# Mutations in an antibody Fv designed against a bacterial transcriptional regulator

The target was a bacterial transcriptional regulator, possibly a single domain of it: MVLTFPIPYSRSSMTTQFVTLEINLQESPAQLLQAIETGLRLSGEPLRWAITDVDLSRQKAIVEAIVIS

The starting Fv, numbered sequentially along each chain, was: VH: EVQLVESGGGLVQPGGSLRLSCVASGLTVRRHAMSWVRQAPGKGLEWVSAILAFFDDTYYSDSVKGRFTISRDSSMNTLYLQMDSLRVEDTAVYFCARHRRGQVRPGNDSGNYFDYWGQGTLVTVSS VL: QSVVTQPPSVSAAPGQKVTISCSGGSFNIGGYAVSWYQQLPGTAPKLLIYDSNQRPSGIPDRFSGSKSGTSATLDITGLQTGDEADYYCGTQEGSGISIVFGGGTKLTVL

Co-folded model of the target and the binder:
């Protein structure tokens, strides 16, 4: 699933980092996916991500991702 | 040292257009989500538009959607706001800011915030 | 008017403590973290608090934030005359990237 990502400059180090986000649950899976993608792209360009937990009491999906930043 | 410097404000008639610029130093505009935030004279802050890192995914408040266009030029490290069909209610100081998302920590929320701000540029829309 | 409300003004003497409130609903403060900004007269906003209670580097610990339910507060202790400014809370509204700010609170240090 990992896709080719944009390389900003040959001299700039691309830094991959692990991020963990909370994304509020949505009324539909499509809305949830959109919220996840929007949230991740505030942190960087996502290479891989997964919903690793759901906190129903707080209505949050826990998303772990590797992003380029 | 991060600096964001806006320019391009001025006086324009309703229905007119302006393009604002935000020149950055100490950060790479392409690598960060960036936003425009405005403040009408004597009023509070209002989020206007955002552009996400690397790709040009763009977002707009309902008040400006269809009239304003956010963009950037990575070679000049500059963020832009093209404002068309201007209205009197668009009169404000316009700030550019870096738009961040916090990460999850035990027992804590995470959310959106603006950690670096420019000094602002004034746009006045009047006849 | 903003859907997130703040008192229009607060005041206290130097050395005292003030608390600035930020009230909203489940679709903003209740569901999303709060940030706080200081705007000194004639200047740009400056981030004081993010993720409801986190201080960026360079912000002294006499500034603190908290959130409970649909309400958030900014506490400022050891007030200094240089703290006289407008203070804004901000939060996400809805599932997108939209940000809503409170109407602002003018702090006067007497």
């Amino acid at each position: 699933m990992v896709l080719t990502f944009p390389i900003p400059y040959s001299r700039s180090s691309m830094t991959t980092q692990f991020v963990t986000l909370e994304i509020n649950l949505q009324e539909s899976p499509a809305q949830l996916l959109q919220a996840i993608e929007t949230g991740l792209r505030l942190s960087g360009e996502p290479l891989r991500w997964a919903i690793t937990d759901v906190d129903l009491s707080r209505q949050k999906a826990i998303v772990e991702a590797i992003v380029i930043s | 040292e991060v600096q964001l410097v806006e320019s391009g404000g001025g006086l324009v008639q309703p229905g007119g257009s302006l393009r604002l610029s935000c020149v950055a130093s100490g950060l790479t505009v392409r690598r960060h989500a960036m936003s425009w935030v405005r403040q009408a004279p004597g009023k509070g802050l209002e989020w206007v538009s955002a552009i996400l890192a690397f790709f040009d995914d763009t977002y707009y408040s309902d008040s400006v959607k269809g009239r304003f266009t956010i963009s950037r030029d990575s070679s000049m490290n500059t963020l832009y706001l093209q404002m068309d069909s201007l209205r009197v209610e668009d009169t404000a100081v316009y700030f550019c800011a870096r738009h961040r998302r916090g990460q999850v920590r035990p027992g804590n929320d995470s959310g959106n915030y603006f950690d670096y701000w420019g000094q602002g540029t004034l746009v006045t829309v009047s006849s | 008017q903003s859907v997130v409300t703040q008192p229009p003004s607060v005041s206290a003497a130097p050395g005292q403590k003030v608390t600035i409130s930020c009230s909203g609903g489940s679709f903003n403060i209740g569901g999303y973290a709060v940030s706080w900004y200081q705007q000194l007269p004639g200047t740009a906003p400056k981030l004081l608090i993010y993720d409801s209670n986190q201080r960026p580097s360079g912000i002294p610990d006499r500034f603190s934030g908290s959130k409970s339910g649909t309400s958030a507060t900014l506490d400022i202790t050891g007030l200094q005359t240089g703290d006289e400014a407008d203070y804004y809370c901000g939060t996400q509204e809805g599932s997108g990237i939209s940000i809503v700010f409170g109407g602002g609170t003018k702090l006067t240090v007497l």

All structures and judgements of binding below came from prediction, and none was measured.

(1) The double mutant VH p.Arg101Ile and p.Asn112Pro scored below the starting design, which remained the template. In CDR-H3, VH Arg101 had hydrogen-bonded to the backbone of target Glu22 and rested against target Leu42, a residue that VH Asn112 only grazed. The mutant could not be placed reliably on the target. Isoleucine has no side-chain donor and proline restricts the loop, so either could have been responsible.

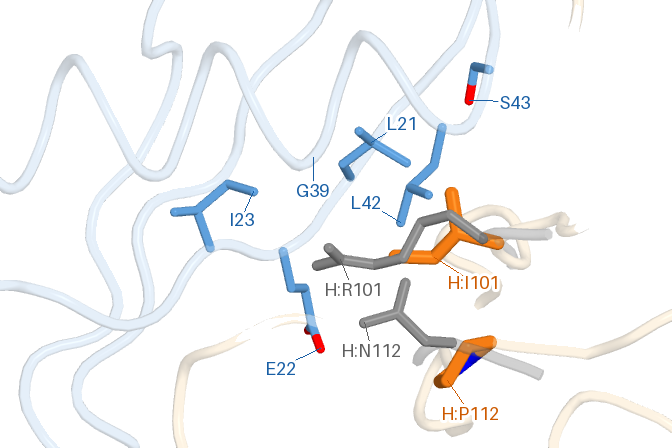
VH p.Arg101Ile and p.Asn112Pro near target Leu21, Glu22 and Leu42, with old side chains in gray, new ones in orange and target residues in blue. Throughout, dashed lines are the polar contacts of just the one model drawn; some don't hold up in repeat predictions, and the text doesn't count them.

(2) With VH p.Asp57Lys and p.Arg101Ser, predicted affinity was lower than the template's. VH Asp57 in CDR-H2 had lain against target Arg41 and formed a salt bridge with it. Lysine would bring like charges together there, while serine is probably too short to replace VH Arg101. The binding mode was uncertain, and the two effects could not be separated.

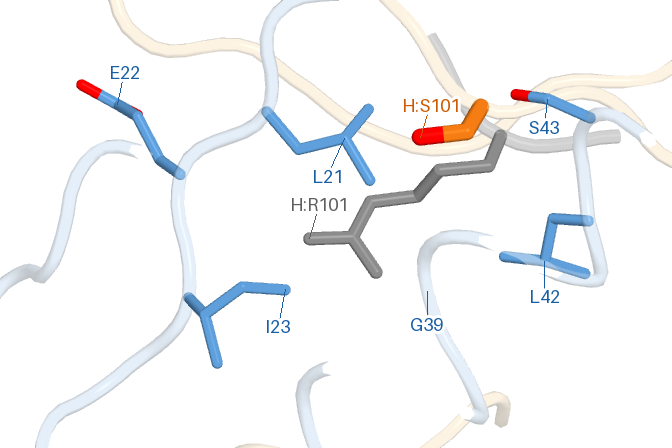
VH p.Arg101Ser with target Leu21, Glu22 and Leu42.

(3) VH p.Asn112Tyr alone was expected to give a weaker binder. The asparagine had made only marginal contact with target Leu42, yet its replacement left no dependable model of the complex. An aromatic ring may be too bulky for this part of CDR-H3.

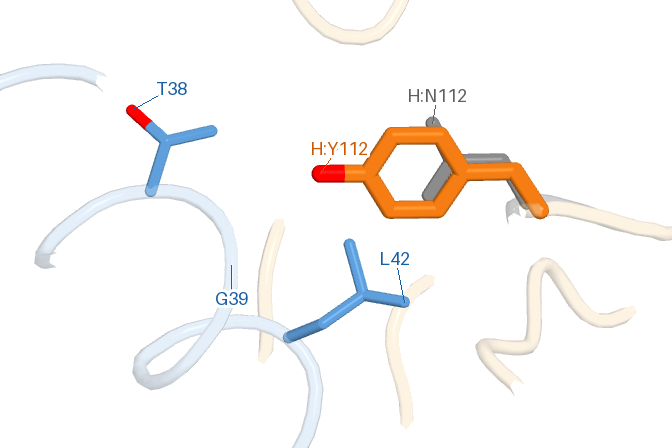
VH p.Asn112Tyr with target Thr38, Gly39 and Leu42.

(4) The mutant combining VH p.Asp109Pro and VL p.Ala33Gly came out far behind in the prediction. VH Asp109 had formed a salt bridge with target Arg58, despite lying near the like-charged target Glu22, whereas VL Ala33 in CDR-L1 had no consistent contact. No reliable complex emerged. Loss of the charge pair was a plausible cause, although both mutations could also have altered loop shape.

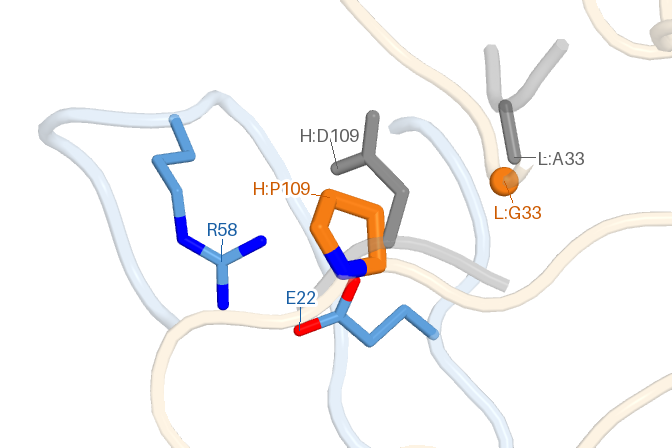
VH p.Asp109Pro and VL p.Ala33Gly with target Glu22 and Arg58.

(5) VH p.Gly102Arg scored far below the template. The glycine, in CDR-H3, had only brushed target Leu21, and the mutant's position on the target was unresolved. So slight a contact suggested that glycine mattered for its small size or backbone freedom.

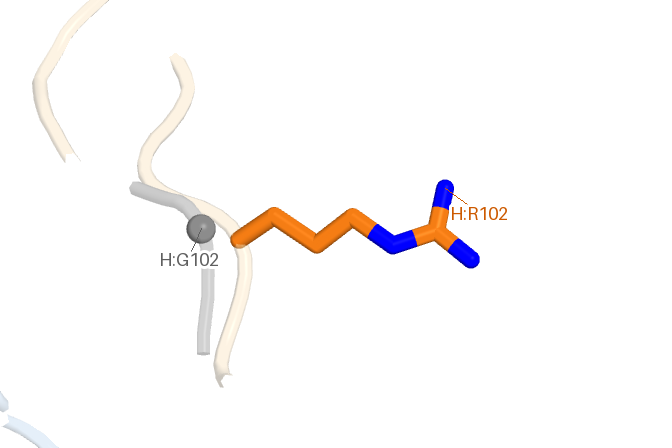
VH p.Gly102Arg, with no target residue close enough to be drawn.

(6) Predicted affinity was higher with VH p.Val104Ala, and this mutant became the template. Like valine, alanine made a main-chain hydrogen bond with target Thr20 and lay against the target strand at Thr20, Leu21 and Glu22. Nearby, VH Gln103 gained a hydrogen bond to the Thr20 backbone, and the backbone of VH Ser110 gained one to Glu22, although VH Asp57 lost its packing against target Arg41. The smaller side chain may have let CDR-H3 settle more closely along the strand.

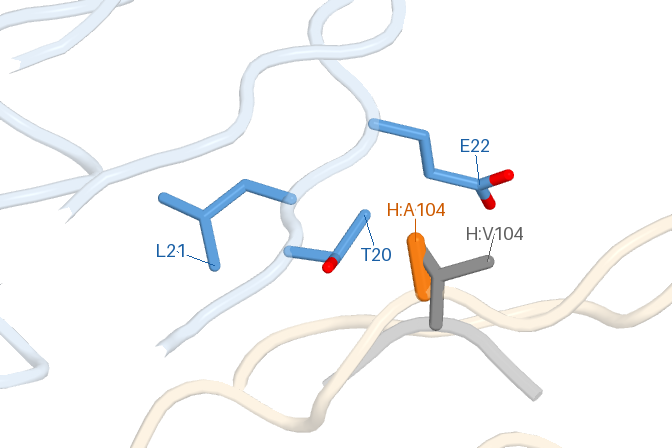
VH p.Val104Ala with target Thr20, Leu21 and Glu22.

(7) VH p.Asn108Tyr scored about level with the template and was not retained. Both side chains merely skirted target Glu22 and Arg58, so this CDR-H3 position apparently had room for a ring but little for it to bind.

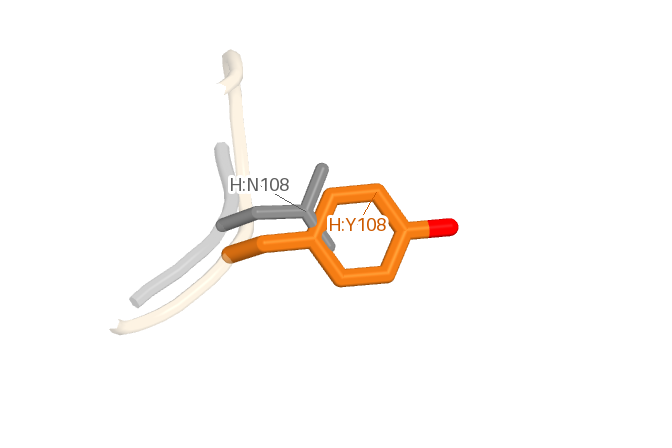
VH p.Asn108Tyr, with no target residue close enough to be drawn.

(8) Together, VH p.Ala33Pro and p.Arg101Leu were expected to make a much weaker binder. VH Ala33 in CDR-H1 and VH Arg101 had both touched target Leu42, and the arginine had also bonded to the backbone of target Glu22. The mutant had no trustworthy binding mode. Leucine cannot supply that bond, but proline might equally have distorted CDR-H1.

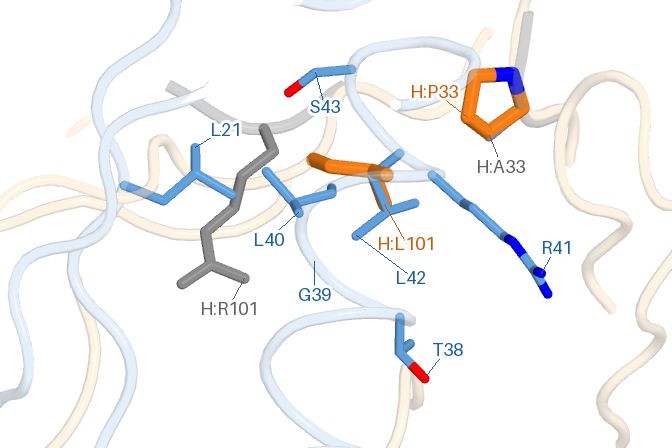
VH p.Arg101Leu and p.Ala33Pro, laid onto the template's pose, with target Leu21, Arg41 and Leu42.

(9) VH p.Phe55Gln came out ahead in the prediction and was carried forward alongside VH Ala104. The CDR-H2 phenylalanine had lain against target Arg41 and Glu45. Glutamine kept the Arg41 contact and hydrogen-bonded to Glu45, while VH Leu52 gained contact with target Thr38 and VH Ala53 with target Gly44. A flexible polar side chain probably suited this charged patch better than a ring did.

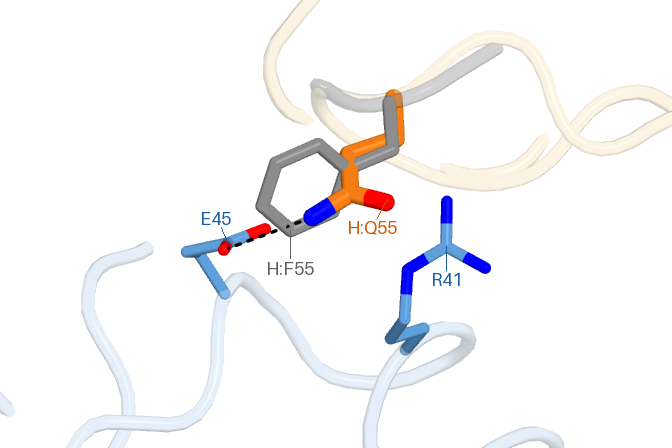
VH p.Phe55Gln with target Arg41 and Glu45.

(10) For VH p.Gln103His with p.Ala104Lys, predicted affinity was much lower than that of the new template. Histidine stayed against target Val19 but lacked glutamine's bond to the backbone of target Thr20. Lysine kept the main-chain bond to Thr20 and formed a salt bridge with target Glu22, but it lost contact with target Leu21 and approached the positive target Arg58. The bond from VH Ser110 to Glu22 also disappeared. The new salt bridge evidently did not offset these changes, though neither mutation could be blamed alone.

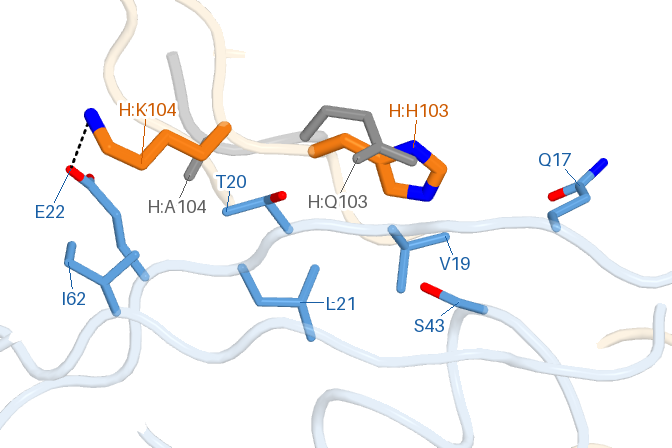
VH p.Ala104Lys and p.Gln103His with target Val19, Thr20, Leu21 and Glu22.

(11) The conservative mutation VH p.Ser110Thr scored below the template. The backbone hydrogen bond from this position to target Glu22 gave way to a glancing contact. VH Gln103 also lost its bond to target Thr20, and VH Gln55 its packing on target Arg41, although VH Phe54 reached target Ser69. Threonine's branched side chain may have shifted CDR-H3.

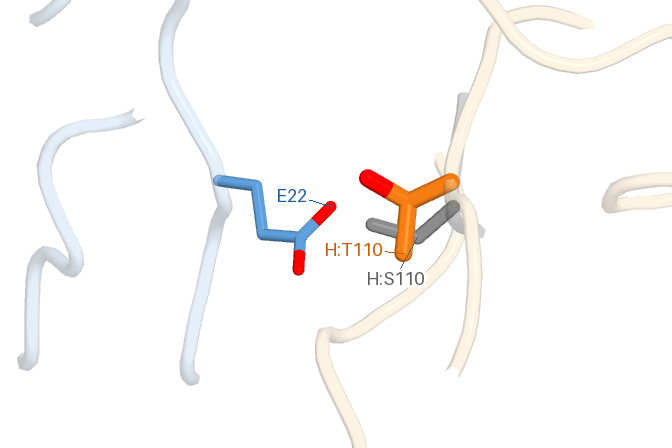
VH p.Ser110Thr with target Glu22.

(12) VH p.Gln55Tyr, combined with the reversion VH p.Ala104Val, fell far behind in the prediction. Tyrosine hydrogen-bonded to target Glu45 and leaned on it, but no longer packed against target Arg41. Valine made the same direct contacts as alanine, yet VH Gln103 lost its bond to target Thr20, and VH Leu52 and Ala53 lost their contacts with target Thr38 and Gly44. The result agreed with the earlier preference for smaller side chains at both sites, and a bond to Glu45 was not enough to rescue the pair.

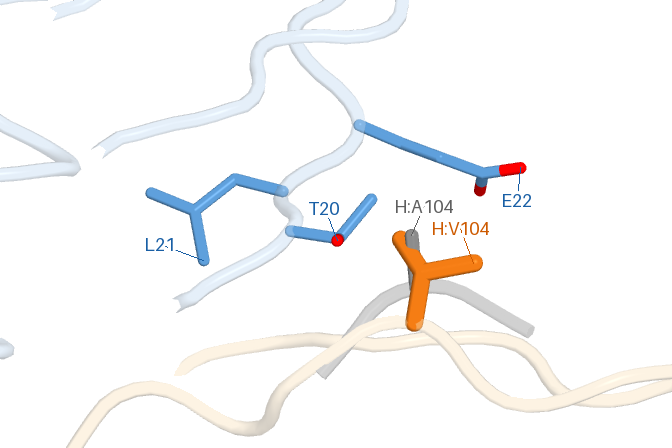
VH p.Ala104Val with target Thr20, Leu21 and Glu22.

(13) A much weaker binder was expected from VH p.Gly102Leu. Glycine had made only faint contact with target Thr20 and Leu21, and the mutant could not be positioned with confidence. Since a hydrophobic side chain fared as poorly as a charged one, the loop probably needed glycine itself.

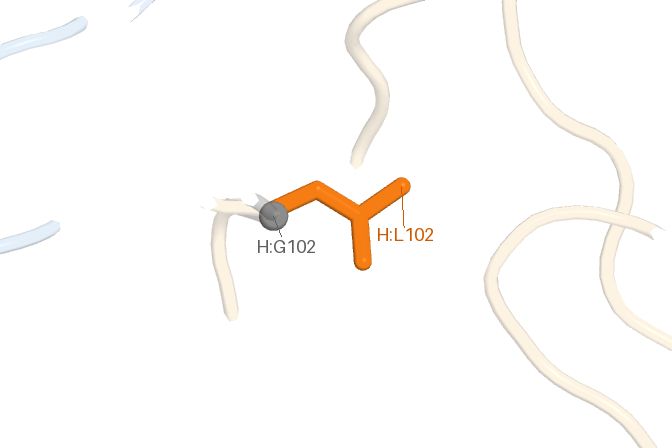
VH p.Gly102Leu, with no target residue close enough to be drawn.

(14) Predicted affinity was lower with VH p.Gln103Phe. The ring kept the contact with target Val19 and reached target Leu21 and Ser43, but could not bond to the backbone of target Thr20. VH Arg31 gained contact with target Met14, and VH Asp109 no longer sat close to target Glu22, but VH Ser110 lost its bond to that glutamate. The rigid ring may have displaced the loop despite packing more widely.

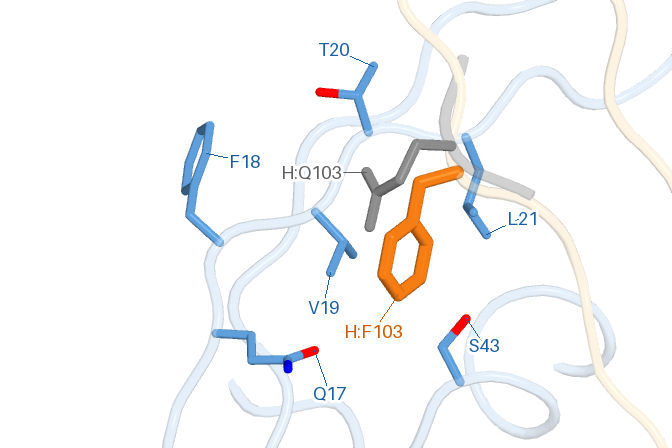
VH p.Gln103Phe with target Val19, Thr20, Leu21 and Ser43.

(15) VH p.Gln103Met left predicted affinity essentially unchanged, and glutamine was kept. Methionine also gave up the bond to target Thr20, but lay against target Val19 and Leu21 and preserved the VH Ser110 bond. VH Arg31 and Phe54 gained contact with target Ser13 and Ser69, while VH Leu52 and Ala53 lost target Thr38 and Gly44. The Thr20 bond thus seemed replaceable by packing from a flexible side chain.

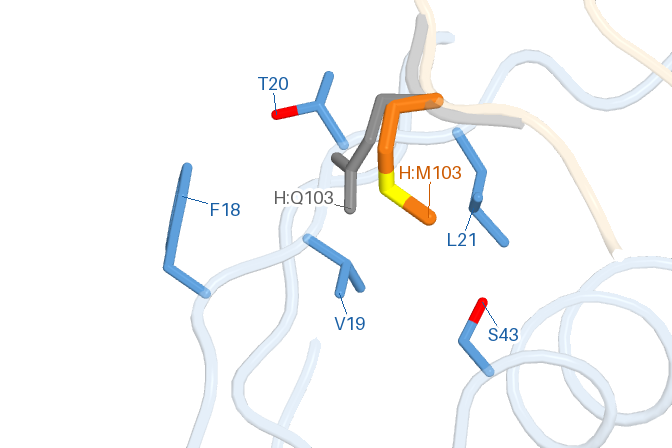
VH p.Gln103Met with target Val19, Thr20 and Leu21.

(16) VH p.Arg30Trp came out behind the template in the prediction. This CDR-H1 arginine had no persistent contact, whereas tryptophan met target Pro8, and VH Phe54 reached target Ser69. However, VH Ala53 lost target Gly44, and VH Ser110 lost its bond to target Glu22. The local contacts did not explain so distant an effect.

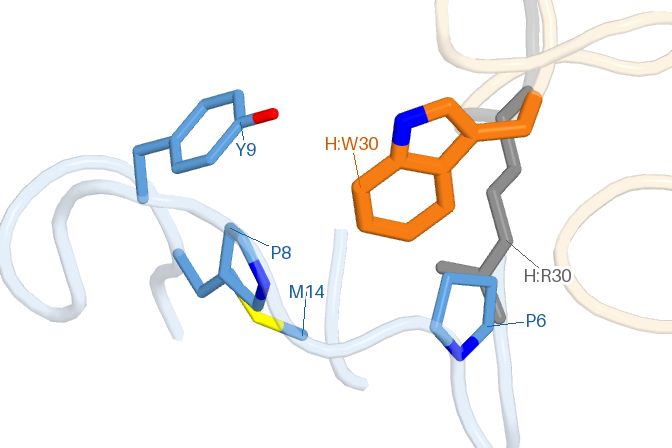
VH p.Arg30Trp with target Pro6, Pro8, Tyr9 and Met14.

(17) The CDR-H2 pair VH p.Leu52Asn and p.Tyr59His was expected to give a stronger binder, and both mutations were adopted. Asparagine gave up leucine's contact with target Thr38, but stayed against target Arg41 and Leu42 and hydrogen-bonded to the Arg41 backbone. Histidine lost tyrosine's bond to Thr38 and made no lasting contact. The main-chain bond of VH Ala53 moved from Arg41 to Leu42, and VH Ala53 and Phe54 exchanged target Gly44 for target Ser43 and Ser69, respectively. CDR-H2 may have found a closer polar fit to the end of the helix, although neither mutation was tested alone.

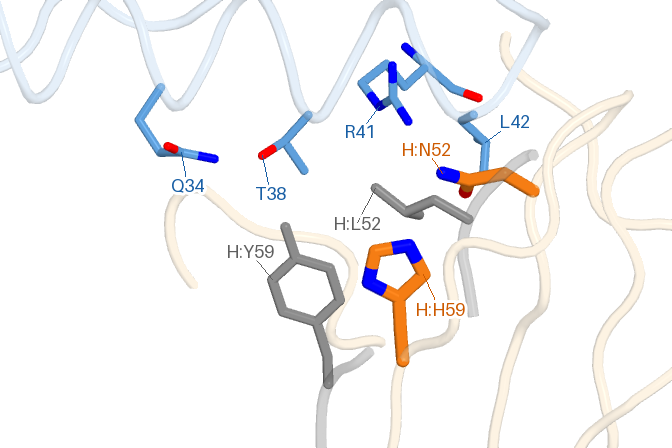
VH p.Leu52Asn and p.Tyr59His with target Thr38, Arg41 and Leu42.

The best design carried VH p.Leu52Asn, p.Phe55Gln, p.Tyr59His and p.Val104Ala, with VL unchanged. Its interface was modelled with confidence, and its predicted affinity was far higher than that of the starting Fv. Its sequence was: VH: EVQLVESGGGLVQPGGSLRLSCVASGLTVRRHAMSWVRQAPGKGLEWVSAINAFQDDTHYSDSVKGRFTISRDSSMNTLYLQMDSLRVEDTAVYFCARHRRGQARPGNDSGNYFDYWGQGTLVTVSS VL: QSVVTQPPSVSAAPGQKVTISCSGGSFNIGGYAVSWYQQLPGTAPKLLIYDSNQRPSGIPDRFSGSKSGTSATLDITGLQTGDEADYYCGTQEGSGISIVFGGGTKLTVL

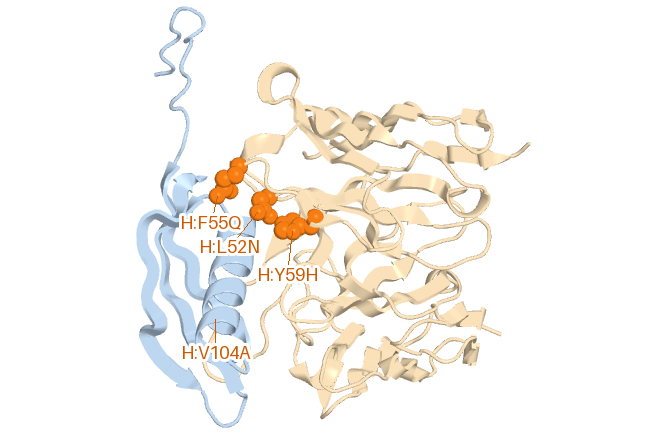
The final complex, with the target in pale blue, the Fv in pale orange and the side chains that differ from the start as orange spheres.

Along the target strand from Val19 to Glu22, the predictions favored a CDR-H3 able to make backbone hydrogen bonds. This called for glycine at VH 102, flexible glutamine or methionine at VH 103, a small alanine at VH 104 and serine at VH 110. VH Arg101, bonded to the Glu22 backbone, and VH Asp109, paired with target Arg58, appeared worth keeping, though each was only ever replaced alongside another mutation.

At the helix, target Leu42 was enclosed by VH Ala33, Asn52 and His99 and by VL Ile97. Around target Arg41 and Glu45, the predictions favored polar side chains: VH Asp57 for the salt bridge, and VH Asn52 and Gln55, which in the final model bonded to the backbone of target Arg41 and Gly44. VH Phe54 against target Met14 and Ile68, and VL Gly31 and Tyr32 at target Asn24, also carried the interface but were never varied.

The predictions argued against bulky side chains at VH 30, 102, 104 and 112, rings at VH 55 and 103, and branching at VH 110. Proline in the loops and lysine facing target Arg41 or Arg58 were also suspect, though seen only in double mutants. Added packing or a new salt bridge did not pay off in the models when CDR-H3 lost its hydrogen bonds to both target Thr20 and Glu22.